The target was a gamma-glutamylcyclotransferase family protein from Spirurina. Its binding site combined helices, strands and loops, with aromatic and aliphatic side chains set among polar and charged ones.

Target sequence: MPNGTKGKIARMALVFVYGTLKRGEPNASVMTDLVTGMQRFAGTGRTVNAYPLIIASKYNIPFCLNKCGIGNRIRGELYEVDDQKLEILDKFEGHPTFYRRQSEEVEMDDGTVVTAWIYLLPKWTPNLLQNSTDYLESYNSNGPHNRPYVERENCQCLDDL

Starting sequence of the 63-residue helical minibinder: MKSLDEFVDSMDRESAIQFAAHVLYTFAGYPLSKLEKLSKDEIKKRLEKVKDVAEELMEIWQQ

Here is the predicted structure of the unmutated complex.
Amino acid sequence: MPNGTKGKIARMALVFVYGTLKRGEPNASVMTDLVTGMQRFAGTGRTVNAYPLIIASKYNIPFCLNKCGIGNRIRGELYEVDDQKLEILDKFEGHPTFYRRQSEEVEMDDGTVVTAWIYLLPKWTPNLLQNSTDYLESYNSNGPHNRPYVERENCQCLDDL
Amino acid sequence: MKSLDEFVDSMDRESAIQFAAHVLYTFAGYPLSKLEKLSKDEIKKRLEKVKDVAEELMEIWQQ
Repeated sequence: MPNGTKGKIARMALVFVYGTLKRGEPNASVMTDLVTGMQRFAGTGRTVNAYPLIIASKYNIPFCLNKCGIGNRIRGELYEVDDQKLEILDKFEGHPTFYRRQSEEVEMDDGTVVTAWIYLLPKWTPNLLQNSTDYLESYNSNGPHNRPYVERENCQCLDDL
Repeated sequence: MKSLDEFVDSMDRESAIQFAAHVLYTFAGYPLSKLEKLSKDEIKKRLEKVKDVAEELMEIWQQ
């Protein structure tokens, strides 16, 4: 049984991540930062439903589009997070203005099906798809698509304002 | 098509913070704790420093 079905257990939610928040990916530290709340890696799996996962824009951003039934079942990672960490993830993802999280079923590698939050892009212009990859099953910044995530250096000039 | 300033002006502050968090933290490393305290005018000034990425992300959603 998931933790959330046992009475007044401490509030931990499951979050499924498929992009730059995954272990070894460019923004993994947003998930693992201990200052911003509690998290625990809970395993790997893939979504029960298919979604389009693409790399797009000149910054090579992974997007999982909220168009259920198109693309592939998406491989990713499950994290248990407390309310504080969930708030930080919401801010990182620009939820609900940019990405919007929703509950989805995830089949873990051991066959267990769990419910987890997933951040999906709810709408997009046609230009997004003009220069995207084909639909992916899994994302790594340095994957075979040859479209590594474009990181920017920390810009101290933002503090001069 | 809106300019970046017009786009931010069309949002309430909470929505502007949500957009700016994705642009400024993800692509420029701006601390989330500082970002939450910004006015819309302060957000616009910072987005102007990263205008190329900000406009690209705005154009994904604007239409």

The site included the target's Lys91 to Phe98 stretch, Ser57 to Phe63, residues around Thr125, and the chain's end from Tyr149 to Leu161. All structures and binding outcomes here were computed rather than measured. Each design was made from the running best, and its replacements were carried forward only if predicted binding improved.

## Design 1

With Gln18→Glu and Val53→Pro, the binder was predicted to grip the target better, and both were carried forward. Glu18, in helix 2, kept glutamine's contacts with target His95 and Thr97, reached Gly94, and added a hydrogen bond to the Thr97 backbone, a role that suits a carboxylate. Pro53, in helix 5, still lay against target Tyr59 but lost valine's backbone hydrogen bond. Binder His22 also lost its bond to target Phe92. Neither replacement could be credited alone.

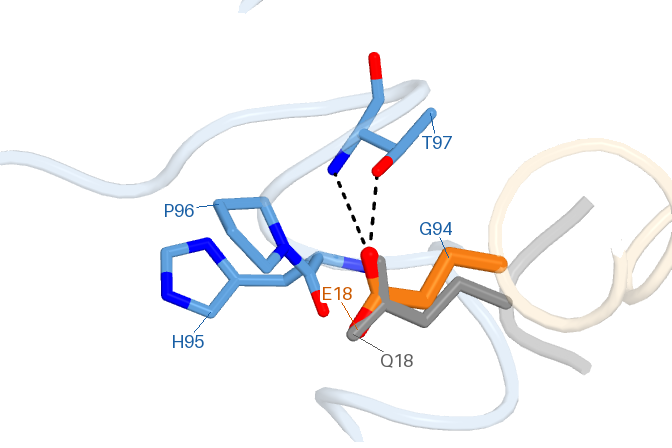
Gln18→Glu beside target Gly94, His95, Pro96 and Thr97, with the old side chain gray, the new one orange and target residues blue. Throughout, dashed lines are the polar contacts of just the one model drawn; only those that persist from model to model count as bonds in the text.

## Design 2

Applied to the running best, Thr26→Val, Arg46→Lys and Trp61→Leu favored predicted binding, and all were kept. Val26 and Lys46 retained their predecessors' contacts with target Tyr149 and Leu161, respectively. Leu61 stayed against target Phe98 but gave up tryptophan's contacts with Thr97 and Lys123, including a hydrogen bond. These contacts did not explain the gain.

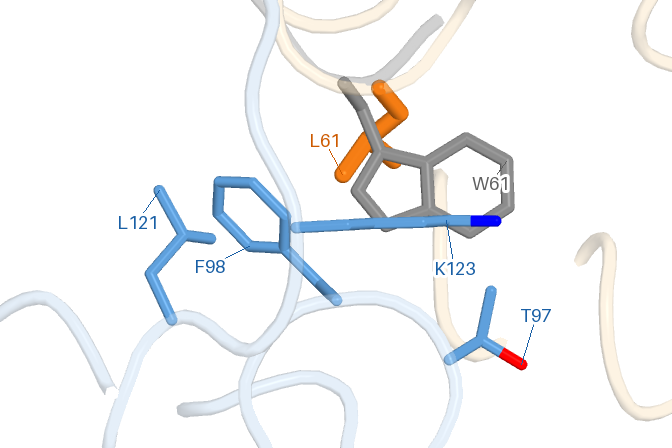
Trp61→Leu with target Thr97, Phe98, Leu121 and Lys123.

## Design 3

Glu18→Lys, Tyr25→Met and Glu56→Pro probably left the binder binding far less tightly, according to the prediction. No reliable complex emerged. Previously, Glu18 had bonded to target Thr97, Tyr25 had rested on target Val30 and Phe92, and Glu56 had bonded to the target's Lys58 backbone. The charge reversal, the lost ring or a proline within helix 5 could each have been responsible.

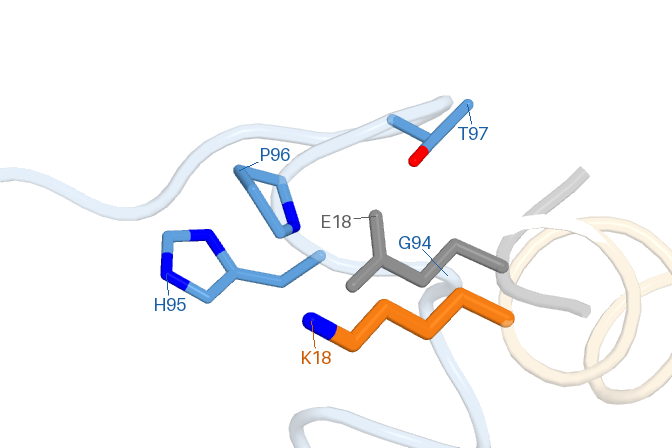
Glu18→Lys with target Gly94 to Thr97.

## Design 4

Where Glu18→Lys and Leu32→Ile were made, predicted affinity fell steeply. Lys18 bonded to the target's His95 backbone but lost both hydrogen bonds to Thr97. Ile32, in helix 3, added target Ile88 and Lys91 to leucine's contact with Phe92. Lysine's side chain cannot accept hydrogen bonds as glutamate's does, a plausible cause, although isoleucine may have contributed.

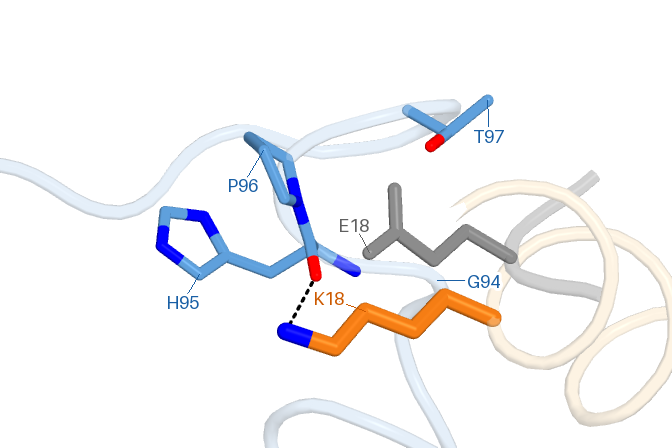
Glu18→Lys near target Gly94, His95, Pro96 and Thr97.

## Design 5

In computed binding, the variant with Glu18→Thr, Phe27→Leu and Glu36→Asp greatly underperformed the running best. The shorter Thr18 still bonded to target Thr97, but no longer to its backbone. Leu27 lost phenylalanine's contact with target Tyr59 and only grazed the surface, while Asp36 preserved the salt bridge to target Lys91. The two helix 2 replacements seemed the likelier causes.

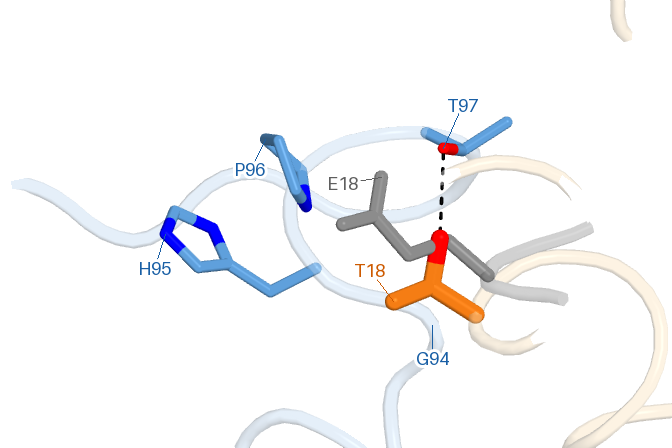
Glu18→Thr with target Gly94 to Thr97.

## Design 6

With Phe27→Gly alone, the binder was predicted to grip the target far worse. The ring had rested against target Tyr59, whereas glycine merely brushed Arg152 and Glu153. Other contacts shifted too, with binder Tyr25 losing its backbone bond to target Arg152. Glycine presumably removed useful aromatic packing, and its flexibility may have loosened helix 2.

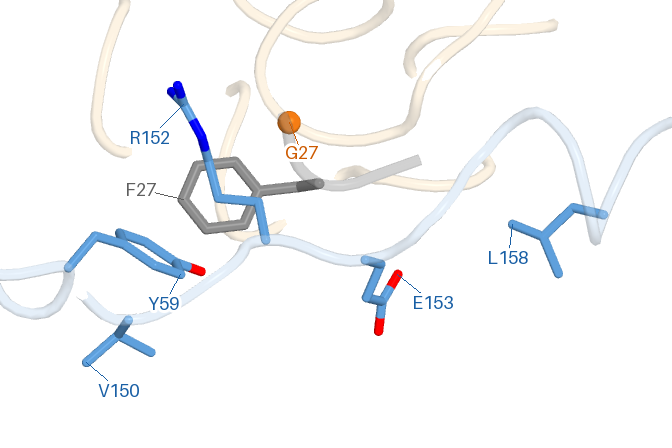
Phe27→Gly with target Tyr59, Val150, Arg152, Glu153 and Leu158.

## Design 7

Applied to the running best, His22→Ala and Phe27→Tyr strongly disfavored predicted binding, and the binder could not be placed with confidence. His22 had touched target Phe92 and Phe98 and bonded to the Phe92 backbone. Alanine may have left that space unfilled, or the hydroxyl added at binder position 27 may have fitted poorly near target Tyr59.

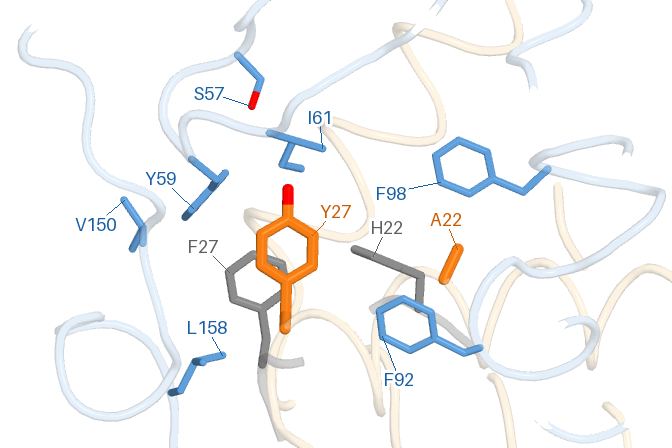
Phe27→Tyr and His22→Ala laid onto the earlier design's pose, with target residues including Tyr59, Ile61, Phe92 and Phe98.

## Design 8

Gln63→Glu was expected to leave the binder binding about as tightly. Both versions of this terminal residue only skimmed target Thr125, so the added charge apparently had little to act on.

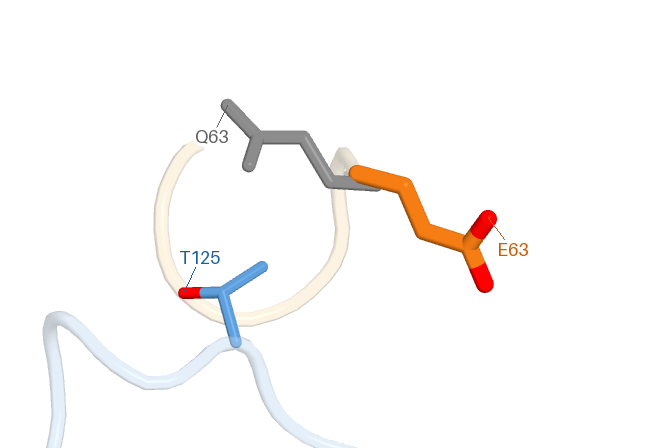
Gln63→Glu beside target Thr125.

## Design 9

Where Tyr25→Pro and Glu36→Trp were made, computed affinity dropped sharply, and no dependable binding arrangement was found. Proline removed the ring that had met target Val30 and Phe92 and, lacking a backbone NH, may have distorted helix 2. Tryptophan could not replace glutamate's salt bridge to target Lys91. Either change might have sufficed.

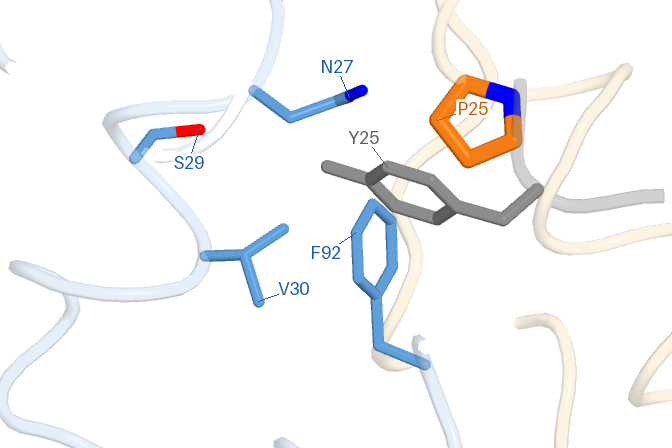
Tyr25→Pro with target Asn27, Ser29, Val30 and Phe92.

## Design 10

The variant with Glu18→Met and Ala28→Lys fell far short of the running best in predicted binding, and its position on the target was uncertain. Methionine lacked the carboxylate that had bonded to target Thr97. Lysine put a long, charged side chain where alanine had sat against hydrophobic target Leu161. Both were plausible liabilities.

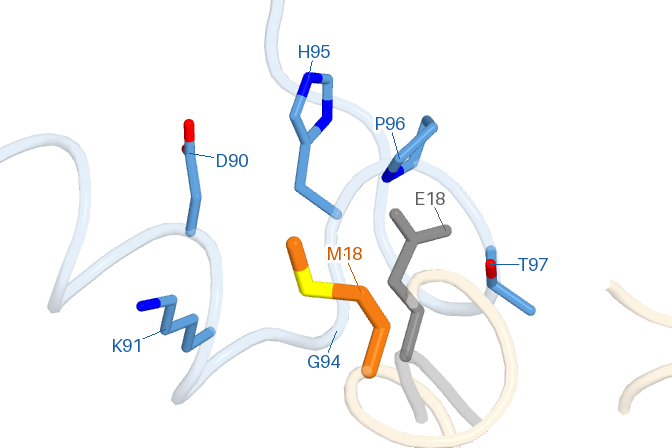
Glu18→Met with target Asp90, Lys91 and Gly94 to Thr97.

## Design 11

With Glu36→Asp alone, the binder was predicted to grip the target better and became the running best. Glu36, in helix 3, had formed a salt bridge with target Lys91 but also lay near the like-charged target Glu87. Aspartate, one methylene shorter, kept the bridge without that close approach, probably easing repulsion. This suggested that the loss in design 5 arose from its other replacements.

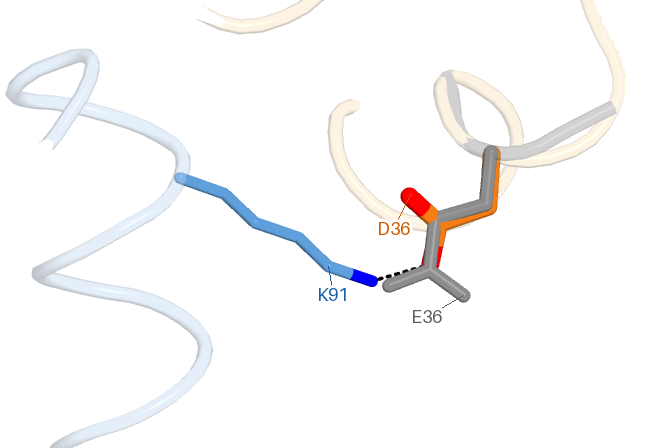
Glu36→Asp beside target Lys91.

## Design 12

Applied to the running best, Glu18→Asp, Lys49→Glu and Pro53→Glu heavily disfavored modelled binding, leaving no trustworthy complex. Asp18 kept the charge but may have lacked the reach to target Thr97. Glu49 reversed a charge that had paired with target Asp160, and Glu53 replaced the ring lying against target Tyr59. Their effects could not be separated.

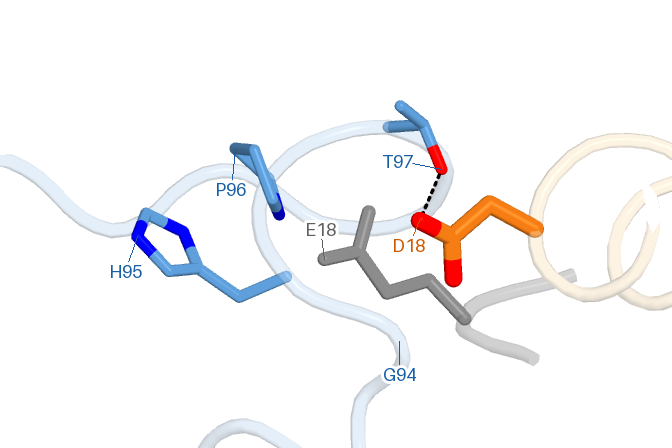
Glu18→Asp with target Gly94 to Thr97.

## Design 13

Ser15→Glu, Val26→Thr and Ile60→Val probably left binding about as tight, by the prediction. Binder position 15 remained at the fringe of target Thr97, and Thr26 added a hydrogen bond to target Tyr149. Val60 exchanged contacts with target Phe63 and Trp124 for Leu121, while keeping Leu128 and the backbone bond to Thr125. The changes were either individually mild or offset one another.

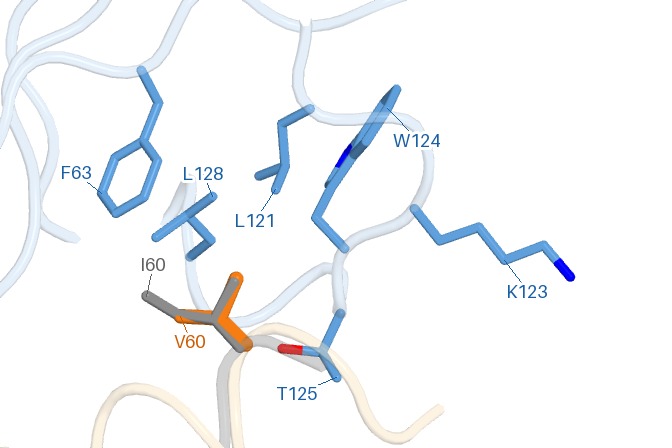
Ile60→Val with target Phe63, Leu121, Lys123, Trp124, Thr125 and Leu128.

## Design 14

Where Val50→Met and Asp52→Arg were made, predicted affinity declined. Neither residue at binder loop position 50 held a steady target contact. Asp52 had only grazed target Lys58 and Tyr59, whereas arginine brought a positive charge near Lys58. Repulsion was a reasonable explanation, though methionine could have affected the binder's own fold.

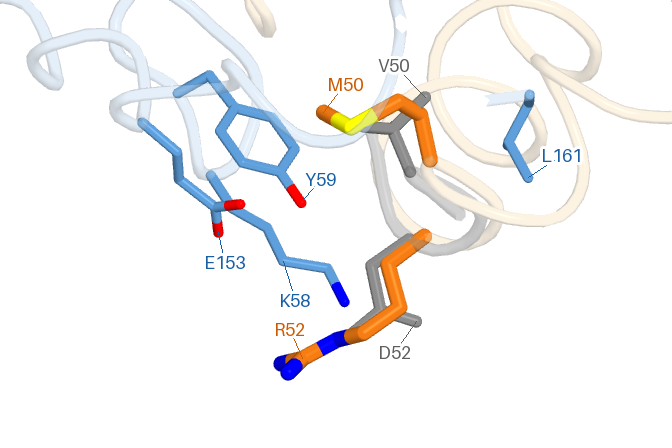
Asp52→Arg and Val50→Met with target Lys58, Tyr59, Glu153 and Leu161.

## Design 15

The Phe19→Tyr variant's predicted binding paralleled that of the running best. Either ring made only glancing contact with target Thr97 from helix 2, and the new hydroxyl appeared neither to help nor to obstruct.

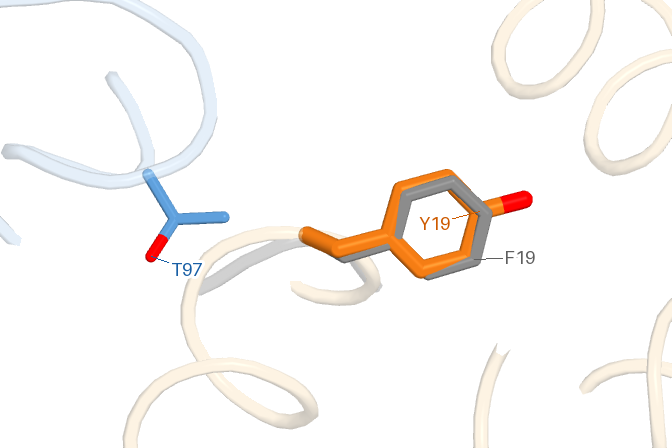
Phe19→Tyr beside target Thr97.

## Design 16

With Leu32→Val, the binder was predicted to grip the target worse. Leucine had reached target Val30 and Phe92, while valine met Ile88 and Lys91 instead. Valine, like the isoleucine in design 4, branches next to the backbone, a shape that may have suited helix 3 or this hydrophobic patch less well.

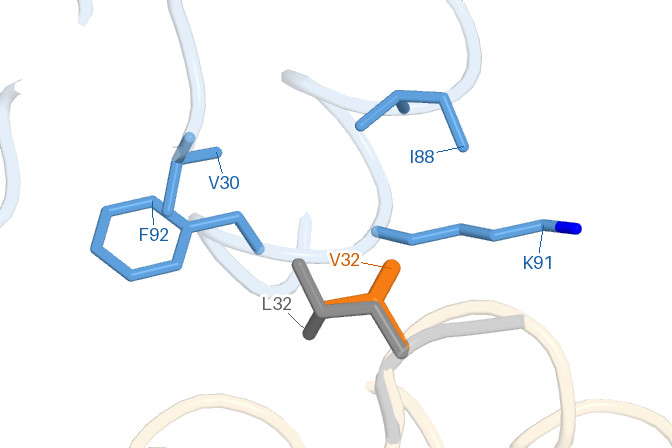
Leu32→Val with target Val30, Ile88, Lys91 and Phe92.

## Design 17

Applied to the running best, Pro53→Met and Leu61→Asn strongly disfavored computed binding. The two positions still touched target Tyr59 and Phe98, respectively, but binder Tyr25, Leu32 and Ile60 lost contacts with target Arg152, Phe92 and Trp124. A polar amide was probably a poorer partner for Phe98, and losing proline's rigidity may have shifted helix 5.

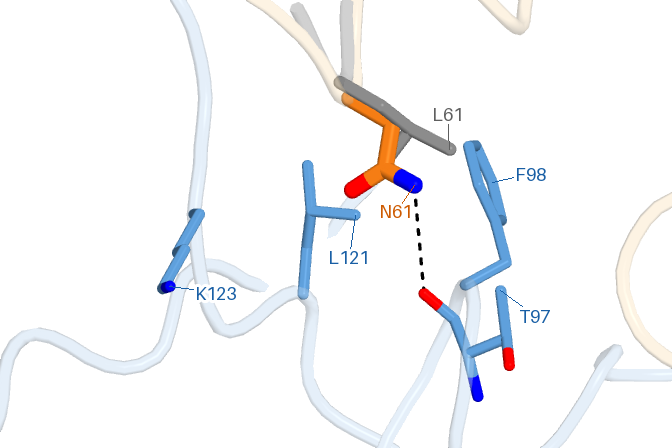
Leu61→Asn with target Thr97, Phe98, Leu121 and Lys123.

## Design 18

Glu18→Pro and Glu56→Asp were expected to leave the binder binding less tightly. Pro18 lay along target Gly94 to Pro96 without glutamate's bonds to Thr97, although the backbone of binder Ser15 gained one. Asp56 bonded to target Ser57 and stayed against Tyr59 but lost Lys58. Binder Asp36 also came near target Glu87. The new bonds apparently did not make up for these changes.

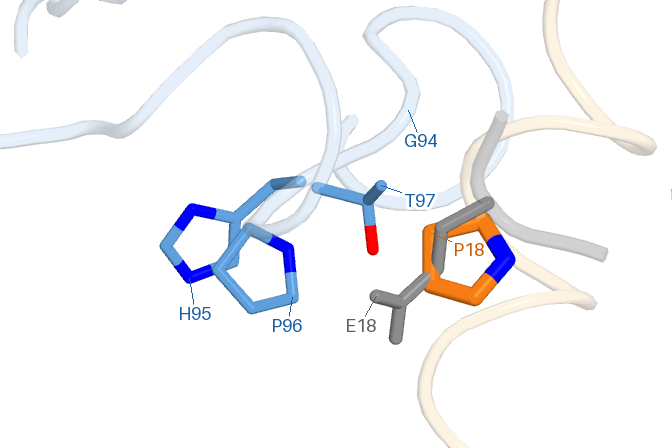
Glu18→Pro with target Gly94 to Thr97.

## Design 19

The variant with His22→Ile and Gln63→Asn outperformed the running best in predicted binding, and both replacements were kept. His22 had touched target Phe92 and, in this background, bonded to Tyr149. Isoleucine instead settled against target Glu93, Gly94 and Phe98, while binder Val26 reached target Phe92 and binder Lys46 bonded to the target's Leu161 backbone. Asn63 remained peripheral, so hydrophobic packing by Ile22 was the likelier cause, though it was not tested alone.

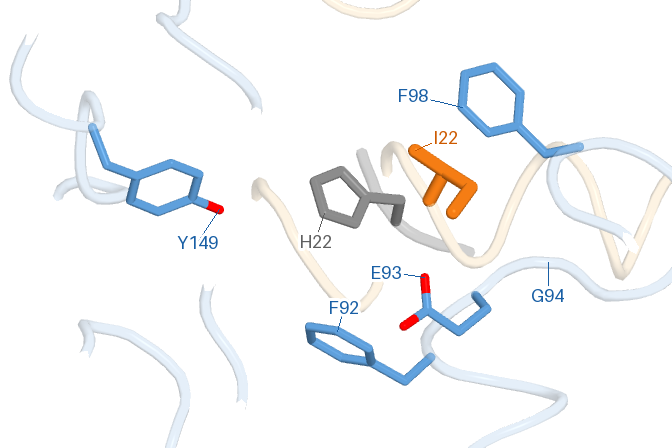
His22→Ile with target Phe92, Glu93, Gly94, Phe98 and Tyr149.

## The resulting binder

Design 19 was the best overall, with predicted binding far better than the starting binder's. It carried Gln18→Glu, His22→Ile, Thr26→Val, Glu36→Asp, Arg46→Lys, Val53→Pro, Trp61→Leu and Gln63→Asn.

Final sequence: MKSLDEFVDSMDRESAIEFAAIVLYVFAGYPLSKLDKLSKDEIKKKLEKVKDPAEELMEILQN

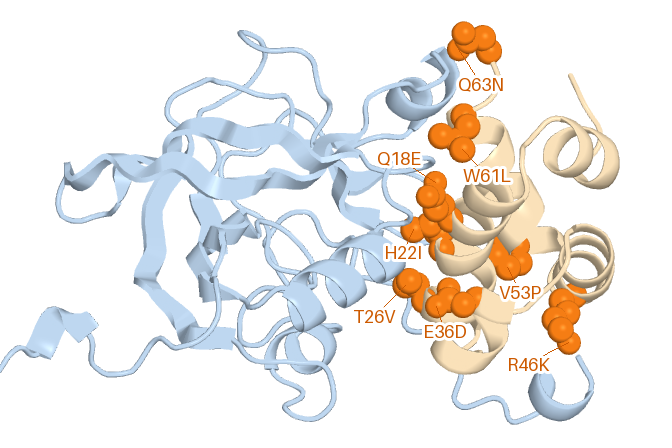
The whole final complex, with the target pale blue, the binder pale orange and side chains that differ from the start as orange spheres.

In binder helix 2, the predictions favored glutamate at position 18, hydrogen-bonded to target Thr97, although this position never changed alone. They also favored a hydrophobic face, with Ile22 against target Phe98, Tyr25 and Val26 against target Phe92, and the Phe27 ring against target Tyr59 and Ile61. In helix 3, they preferred leucine to valine at position 32, and aspartate to glutamate at 36 for pairing with target Lys91.

Further along the favored binder, Lys46 and Lys49 met target Leu161 and Asp160, and Pro53 and Glu56 lay on the target's Tyr59 loop. Aliphatic Leu57 and Leu61 covered target Phe98, while Ile60 met target Phe63 and Leu128 and paired its backbone with Thr125. Peripheral binder positions 15, 19 and 63 tolerated the replacements tried.

The predictions argued most directly against stripping the side chain from binder position 27. Combined replacements also cautioned against losing Glu18, placing proline at helical positions 25 or 56, setting a polar residue against target Phe98, and bringing like charges near target Lys58 or Asp160.